# Editing a minibinder against a YcxB-like domain

The target is a YcxB-like C-terminal domain-containing protein from the Telluria group. Its site combines a helical face, rich in leucines and basic side chains, with a neighbouring patch of strand and loop. The binder has 64 residues and three helices.

Target sequence: MPAATIPVVHPPAARYSLHFWVRYSFVEYIRFMWEHGGYLIRRRHIRWPMGMYLRLKSTLSAAAHFVLLQRGKRMYEFQIDQHGIVRTSDTGVSLIGWDDVQRIRTYSSGFMMILKRGTLPIPFRCLNKDEVSAMQGIVEARAAGELQFRAS

Starting binder: DEREELLEQLEEIFYDFENDLYENDDISIEEAMEKFKESLDKYVEENGELARKLAFPFYFVLNF

Modelled complex:
């Protein structure tokens, strides 16, 4: 087959060099996961009342995870650029490449990065206006790339 | 320490469950729940009483 296939659109380079800090609040995290459960219901076409039941179970599971891992007690430093995401905390450094990010969704309280393993909520309250705009640009670029892949 | 190691393992089990629920279209929700429970059962069997205590909230949610 032809070797001339055009590469996918990449996020704009370097000008998305984001640097910010996050300390998660329990209530905010639950709000993220509640909205994420709504996405589950729509994605899998689940009807009432099973949809609500599953939304509750998934949100409670996420709440248990948050409490057990003491996520609310940690300060996370994020650095996001064309190479990926570096998340730093008192327990270590996580390196997350863009190939590990399956999708990015925008929820009422911020962005949700859906990874191959896990999720990364990024609240709007932790970002200035320029950083929100940069994140929106990344989301739009990836959505365009996803449509191209799905059409093939 | 032992607690941190157990929590890391438990977190991986939880992430696998999340991925099966939200992103794996080849598995039903019932199958994802069963797989999660089986993973927790194996985790508890292999790691003893501290693992059982750590996994308890997930068992509670599964049975609810």

Every structure and every change in binding here comes from computational modelling, with nothing measured. Each round makes one or more swaps in the incumbent, the best binder so far, and is judged against it.

1. We begin with p.Leu10Phe in the binder's first helix, where the leucine only grazes target Leu68. Predicted binding, given this swap, drops sharply. The model cannot place the variant with confidence, so there are no contacts to interpret, though the ring may be too bulky for this spot.

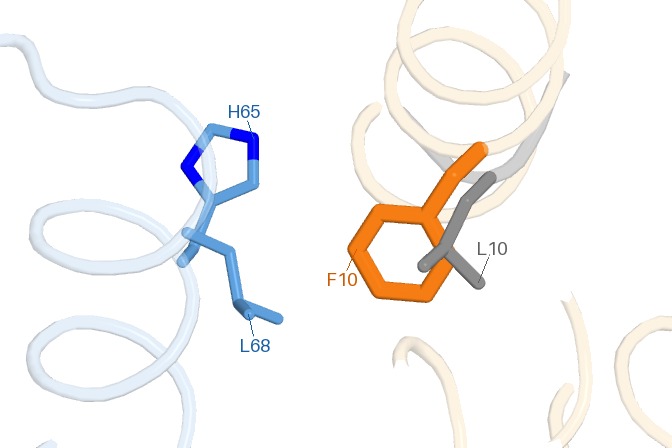
Close-up of p.Leu10Phe with target His65 and Leu68, showing the old side chain in gray, the new one in orange and target residues in blue. Each close-up shows one of several predicted models, with close polar atoms joined by dashes; the description keeps to bonds found in a majority of the models.

2. Next is p.Ser28Glu, in the loop after the first helix, where the serine brushes target Arg44. The variant shows essentially unchanged predicted binding, and the incumbent stays. Glutamate makes the same marginal contact and forms no salt bridge, so a nearby opposite charge is apparently not enough.

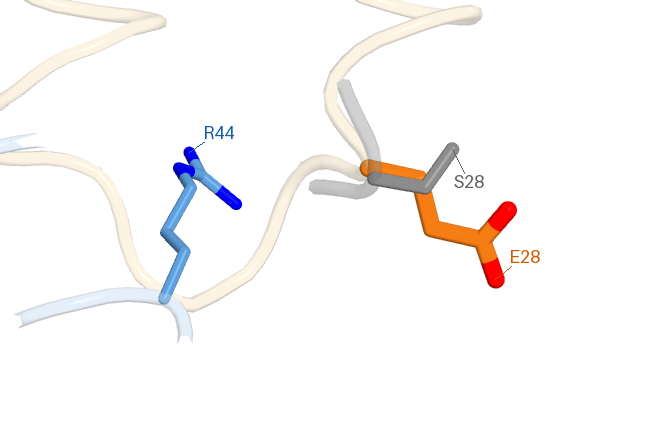
The p.Ser28Glu swap beside target Arg44.

3. The swap p.Phe64Leu changes the binder's last residue, whose backbone hydrogen-bonds to target Tyr53. With it, the binder is predicted to hold the target more firmly, and this becomes the incumbent. The backbone bond persists, and binder Tyr22 picks up packing on target Tyr39. A smaller hydrophobe may settle more easily at the chain end, but the local contacts do not explain the gain.

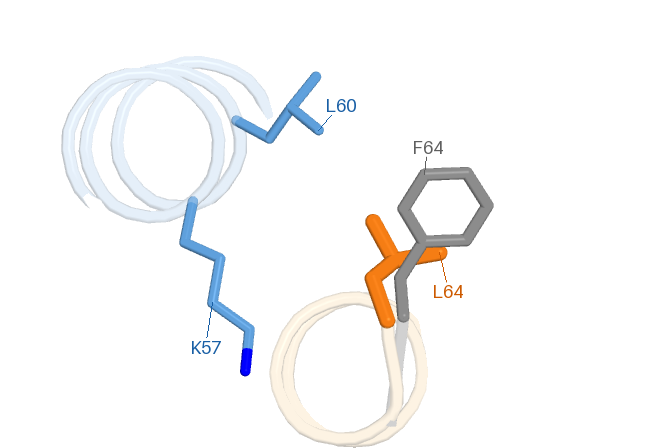
The p.Phe64Leu swap with target Lys57 and Leu60.

4. At the end of the first helix, p.Glu23Pro replaces a glutamate that forms salt bridges with target Arg43 and Arg103 and packs on Gln102 and Ile114. The binder is now predicted to bind far less readily. No reliable pose emerges. Proline removes both the charge and the backbone amide hydrogen, and either loss could matter.

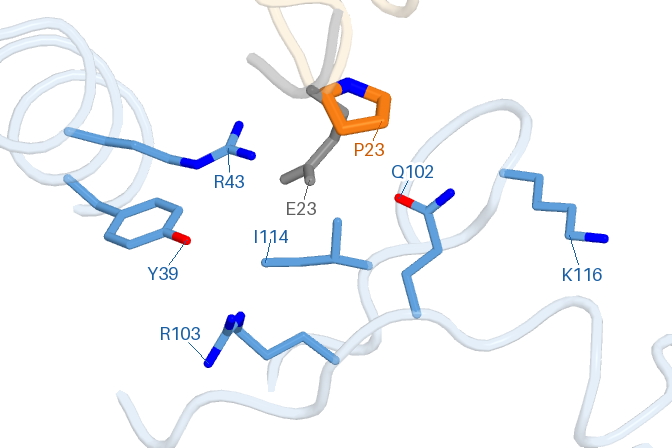
The p.Glu23Pro swap among target Arg43, Gln102, Arg103 and Ile114.

5. In p.Phe17Leu + p.Glu23Arg + p.Leu54Tyr, the same bridging glutamate changes along with two binder residues that lightly touch target Ser61 and Leu68, respectively. Modelled binding falls steeply. Binder Leu17 has no steady contact and Tyr54 remains peripheral. The new arginine hydrogen-bonds to the backbone of target Leu115 and Gly118, but the salt bridges are gone, and binder Tyr15 loses target His65 and Arg117. Charge reversal beside target arginines is a likely culprit, though it is not isolated here.

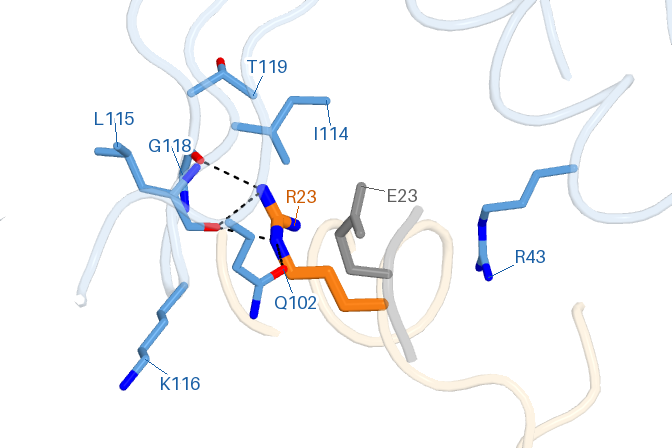
The p.Glu23Arg swap with target Arg43, Gln102, Leu115 and Gly118.

6. In the third helix, p.Leu62Glu alters a residue whose backbone hydrogen-bonds to target Lys57. This variant shows much poorer predicted binding. The glutamate keeps that bond and adds a salt bridge to the same lysine, while binder Glu12 loses its backbone hydrogen bond with target Arg117. Perhaps the leucine supports hydrophobic packing that an ion pair cannot replace.

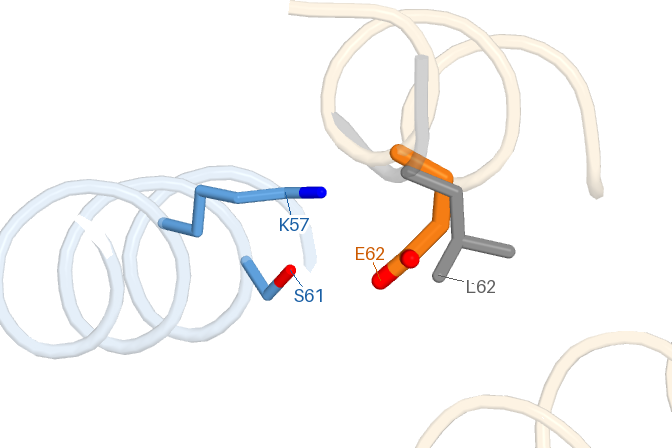
The p.Leu62Glu swap with target Lys57 and Ser61.

7. The pair p.Ile29Pro + p.Met33Phe lies in the second helix. The isoleucine packs on target Arg44, Ile46 and Leu54, and the methionine skims target Leu54 and Lys57. With both swaps, the binder is expected to grip more firmly, and it becomes the incumbent. Binder Pro29 gives up target Ile46, while Phe33 packs against target Leu54, Lys57 and Ser58. Elsewhere, binder Tyr22 loses target Tyr39, and binder Phe58 loses target Ser61. The ring plausibly fills space better and proline suits a helix start, but their contributions cannot be separated.

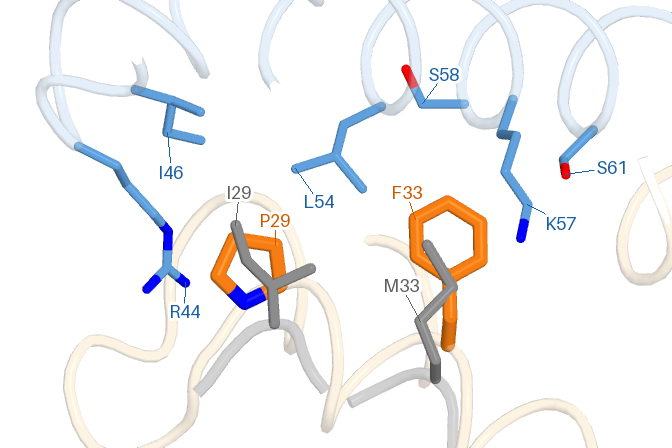
The p.Ile29Pro + p.Met33Phe swaps with target Arg44, Ile46, Leu54, Lys57 and Ser58.

8. Back in the first helix, p.Glu11Gln neutralises a side chain resting on target Leu69. The binder is predicted to bind about as before, and the swap is not kept. Glutamine packs on the same leucine, suggesting that this contact depends more on shape than on charge.

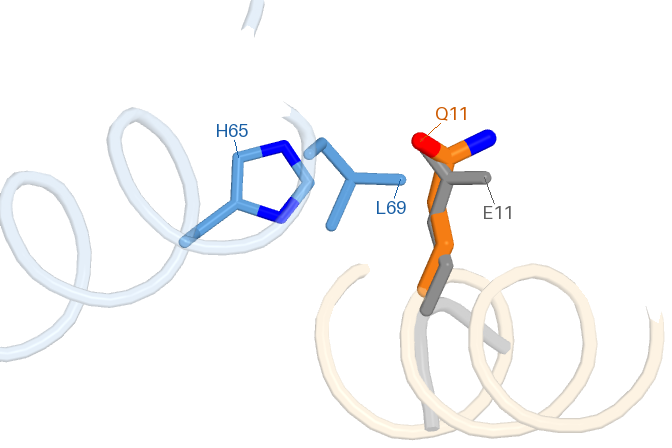
The p.Glu11Gln swap with target His65 and Leu69.

9. Next comes p.Phe14Trp + p.Val61Phe + p.Leu64Phe. Binder Phe14 lies on target Ser61, Ala62 and His65, the valine packs on target Lys57 and Leu60, and the terminal leucine's backbone bonds to target Tyr53. Predicted binding drops. Tryptophan and the terminal residue keep those partners, while binder Phe61 trades target Lys57 for Ala64. The added bulk may fit poorly, and undoing round 3 could itself account for some of the loss.

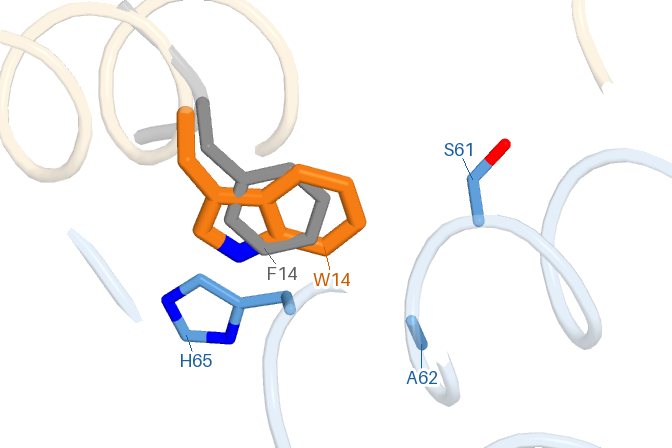
The p.Phe14Trp swap with target Ser61, Ala62 and His65.

10. In p.Tyr22Thr + p.Phe36Ser, the tyrosine packs on target His36 and Leu40 and hydrogen-bonds to Ser58, while the second-helix phenylalanine just reaches target Ser61. The variant shows far weaker modelled binding. Threonine retains the packing and a backbone bond with target Arg43 but loses the Ser58 bond, and the new serine has no stable partner. Binder Phe58 also slips off target Ala64, His65 and Leu68 onto Ser61. Removing both rings may disturb the binder's core as well as its interface.

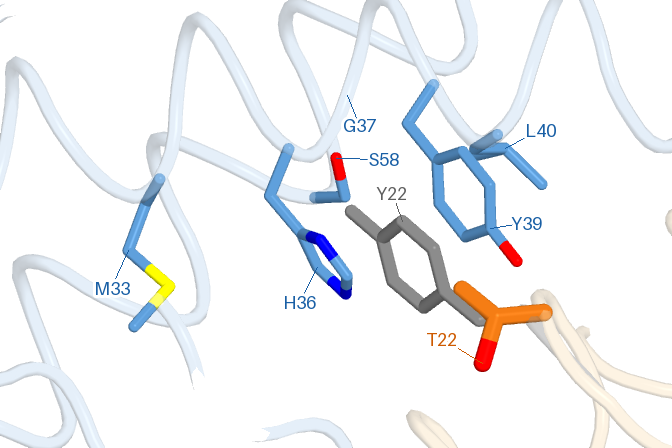
The p.Tyr22Thr swap with target His36, Leu40 and Ser58.

11. The first-helix swap p.Asn19His replaces a residue in glancing contact with target Gln102 and Lys116. With it, the binder is predicted to hold on about as firmly, so the incumbent stands. Histidine hydrogen-bonds to the backbone of target Lys116, a gain that may merely offset the water it displaces.

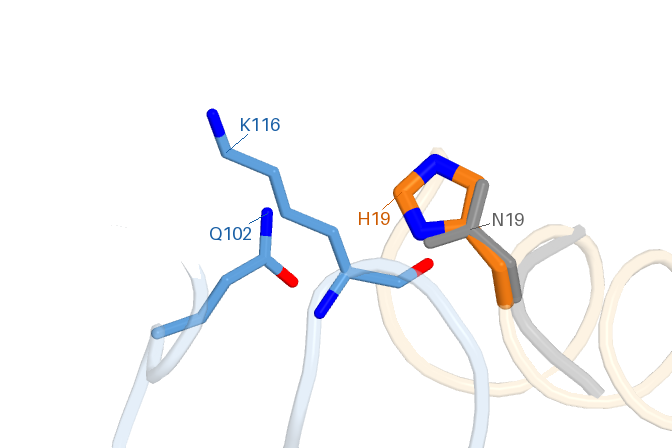
The p.Asn19His swap with target Gln102 and Lys116.

12. The swap p.Phe33Arg replaces the ring lying against target Leu54, Lys57 and Ser58. The binder is now expected to bind much less readily. It takes up a different pose, with no lasting target contact for the arginine. Since methionine and phenylalanine are both accommodated, this position probably needs a hydrophobe, and a positive charge near target Lys57 would compound the problem.

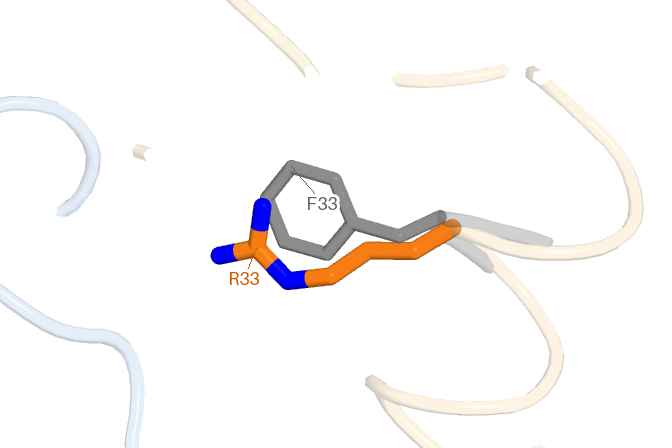
The p.Phe33Arg swap, with the earlier binder superposed on the variant's pose and no target residue near enough to draw.

13. In p.Glu12Leu + p.Pro29Met + p.Glu30Asp, binder Glu12 has a backbone hydrogen bond with target Arg117, the proline packs on target Arg44 and Leu54, and binder Glu30 grazes target Met50 and Leu54. Computed binding declines. Leucine now packs on Arg117, methionine adds target Leu40 and Ile46, and aspartate makes no steady contact. The extra packing seems not to repay the lost polar contact or the proline's rigidity, though no single swap can be blamed.

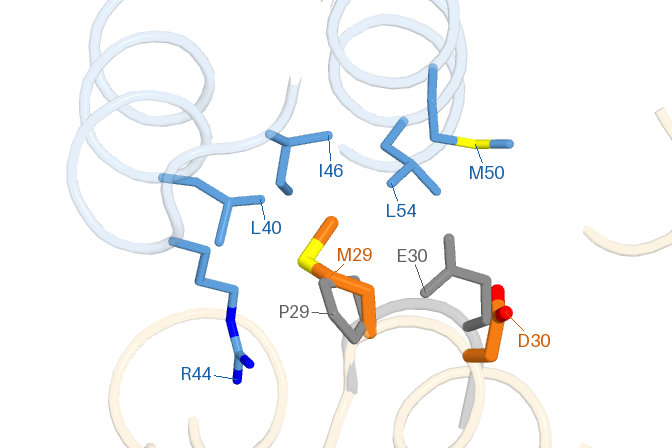
The p.Pro29Met + p.Glu30Asp swaps with target Leu40, Arg44, Ile46, Met50 and Leu54.

14. Adjacent first-helix residues change in p.Phe14Tyr + p.Tyr15Phe + p.Asp16Gln. The phenylalanine covers target Ser61, Ala62 and His65, the tyrosine packs on target Arg117 and Gly118, and the aspartate forms a salt bridge with Arg117. The variant shows better predicted binding and takes over as incumbent. Binder Tyr14 keeps the same partners, Phe15 adds target His65, and Asn19 gains a hydrogen bond to target Gln102. Glutamine has no regular partner. Better seating of the rings may outweigh the lost bridge, but the credit belongs to the set.

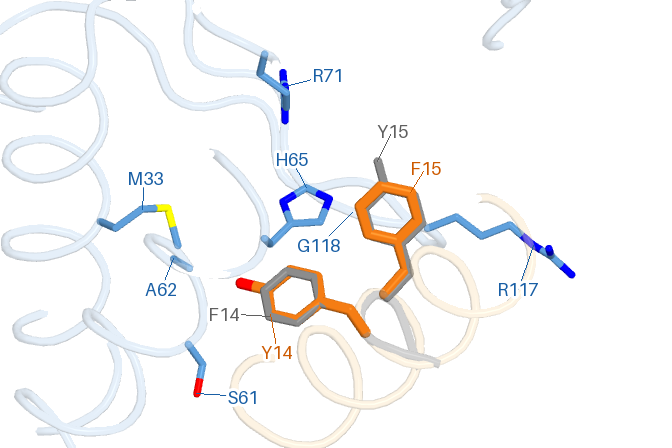
The p.Phe14Tyr + p.Tyr15Phe swaps with target Ser61, Ala62, His65, Arg117 and Gly118.

15. The swap p.Tyr14Asn puts a short amide in place of the ring on target Ser61, Ala62 and His65. With it, the modelled hold on the target is far looser. Asparagine reaches only His65. Binder Glu11 and Phe15 lose their contacts with that histidine, and binder Glu18 loses a hydrogen bond to target Thr119. The ring appears to seat this whole stretch of helix.

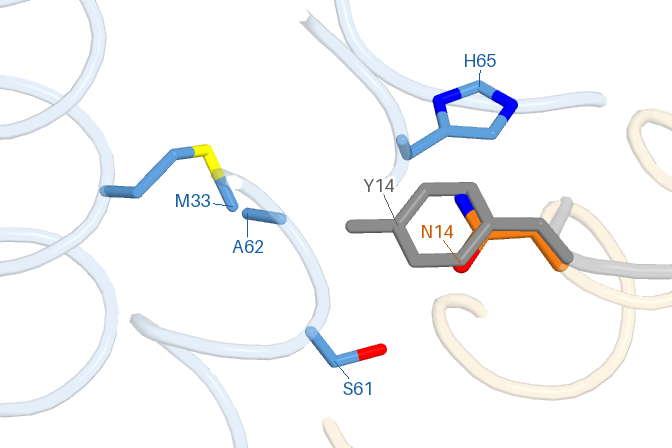
The p.Tyr14Asn swap with target Ser61, Ala62 and His65.

16. In the third helix, p.Phe58Leu replaces a ring packed on target Ala64, His65 and Leu68. The binder is now predicted to bind less readily. Leucine only brushes those residues, and binder Glu11 loses its hydrogen bond to target His65, although binder Val61 gains packing on target Ser61. Hydrophobicity alone seems insufficient without the ring's reach and flat face.

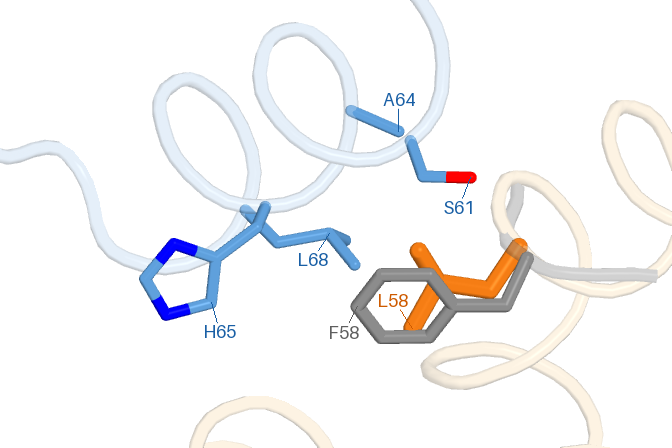
The p.Phe58Leu swap with target Ser61, Ala64, His65 and Leu68.

17. In p.Glu23Arg + p.Leu64Gly, the glutamate pairs with target Arg103 and packs on Ile114, while the terminal leucine lightly touches target Tyr53 and Leu60. Predicted binding drops heavily. Arginine again bonds to the backbone of target Leu115 and Gly118 but forfeits the salt bridge, and glycine only skims Tyr53. Binder Phe15 loses target His65 and Gly118. The echo of round 5 points toward the charge reversal, though glycine may contribute.

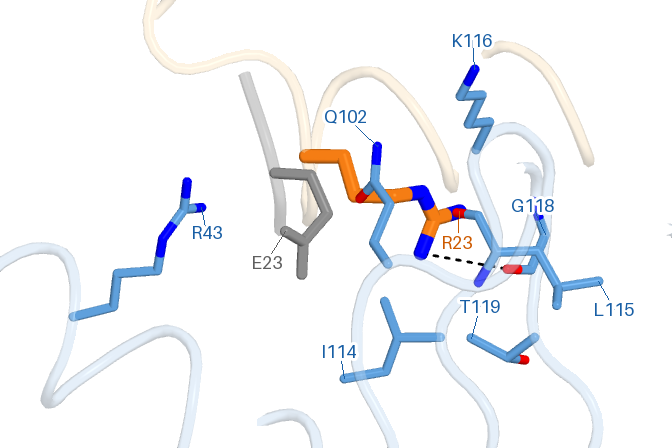
The p.Glu23Arg swap with target Arg43, Ile114, Leu115 and Gly118.

18. The pair p.Tyr14Lys + p.Ile27Trp changes the ring over target Ser61, Ala62 and His65, and a loop residue with a backbone hydrogen bond to target Arg44. The variant shows much poorer computed binding. Tryptophan preserves the backbone bond, while lysine loses Ala62. Binder Glu11 and Phe15 again let go of target His65. The resemblance to round 15 implicates the missing tyrosine, without clearing the tryptophan.

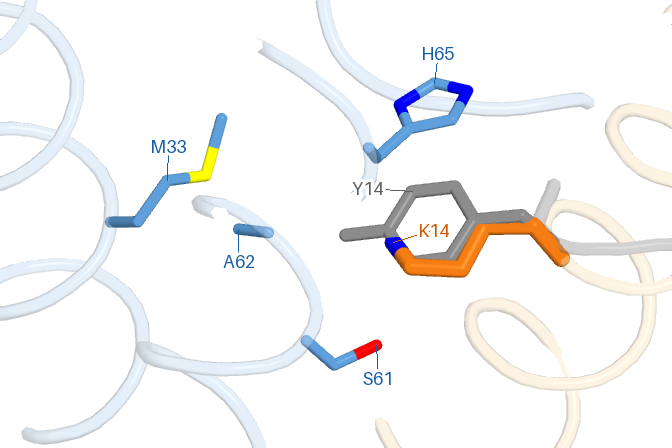
The p.Tyr14Lys swap with target Ser61, Ala62 and His65.

19. The swap p.Glu12Asp shortens a first-helix side chain that forms a salt bridge with target Arg117. With it, the binder is predicted to hold the target about as firmly, and the incumbent stays. Aspartate scarcely reaches the arginine, while binder Asn19 gains a hydrogen bond to the backbone of target Leu115. The bridge is either dispensable or compensated.

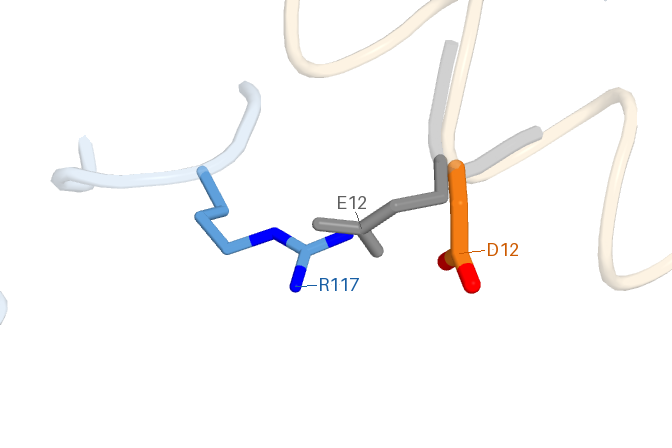
The p.Glu12Asp swap beside target Arg117.

The best design is the incumbent from round 14, carrying p.Phe14Tyr + p.Tyr15Phe + p.Asp16Gln + p.Ile29Pro + p.Met33Phe + p.Phe64Leu. It is predicted to bind far better than the starting binder, and its interface is modelled with confidence.

Final binder: DEREELLEQLEEIYFQFENDLYENDDISPEEAFEKFKESLDKYVEENGELARKLAFPFYFVLNL

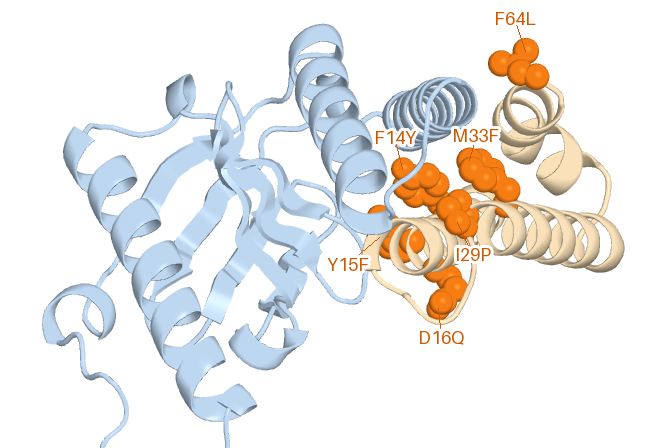
The whole final complex, with the target in pale blue, the binder in pale orange and side chains that differ from the start as orange spheres.

For this target, the predictions favor aromatic rings laid along the helical face. Binder position 14 suits tyrosine or phenylalanine over target Ser61, Ala62 and His65. Phenylalanine fits at binder position 58 against target Ala64, His65 and Leu68, and at position 33 against target Leu54 and Lys57. Binder Phe15, Tyr22 and Pro29 are worth retaining, though each was tested only alongside other swaps.

Among the polar contacts, the predictions favor keeping binder Glu23 opposite target Arg103. The end of the first helix and the following loop also hold target Arg43 and Arg44 throughout the carried-forward designs, largely through backbone hydrogen bonds. Leucine is the preferred side chain among those tried at binder positions 10, 62 and 64, while positions 11, 12, 19 and 28 tolerate the individual polar swaps tested.

The predictions argue against shrinking the rings at binder positions 14 and 58, placing arginine at 23 or 33, and putting proline at 23. They also discourage adding charge simply because the site is basic, since a new salt bridge does not guarantee stronger modelled binding.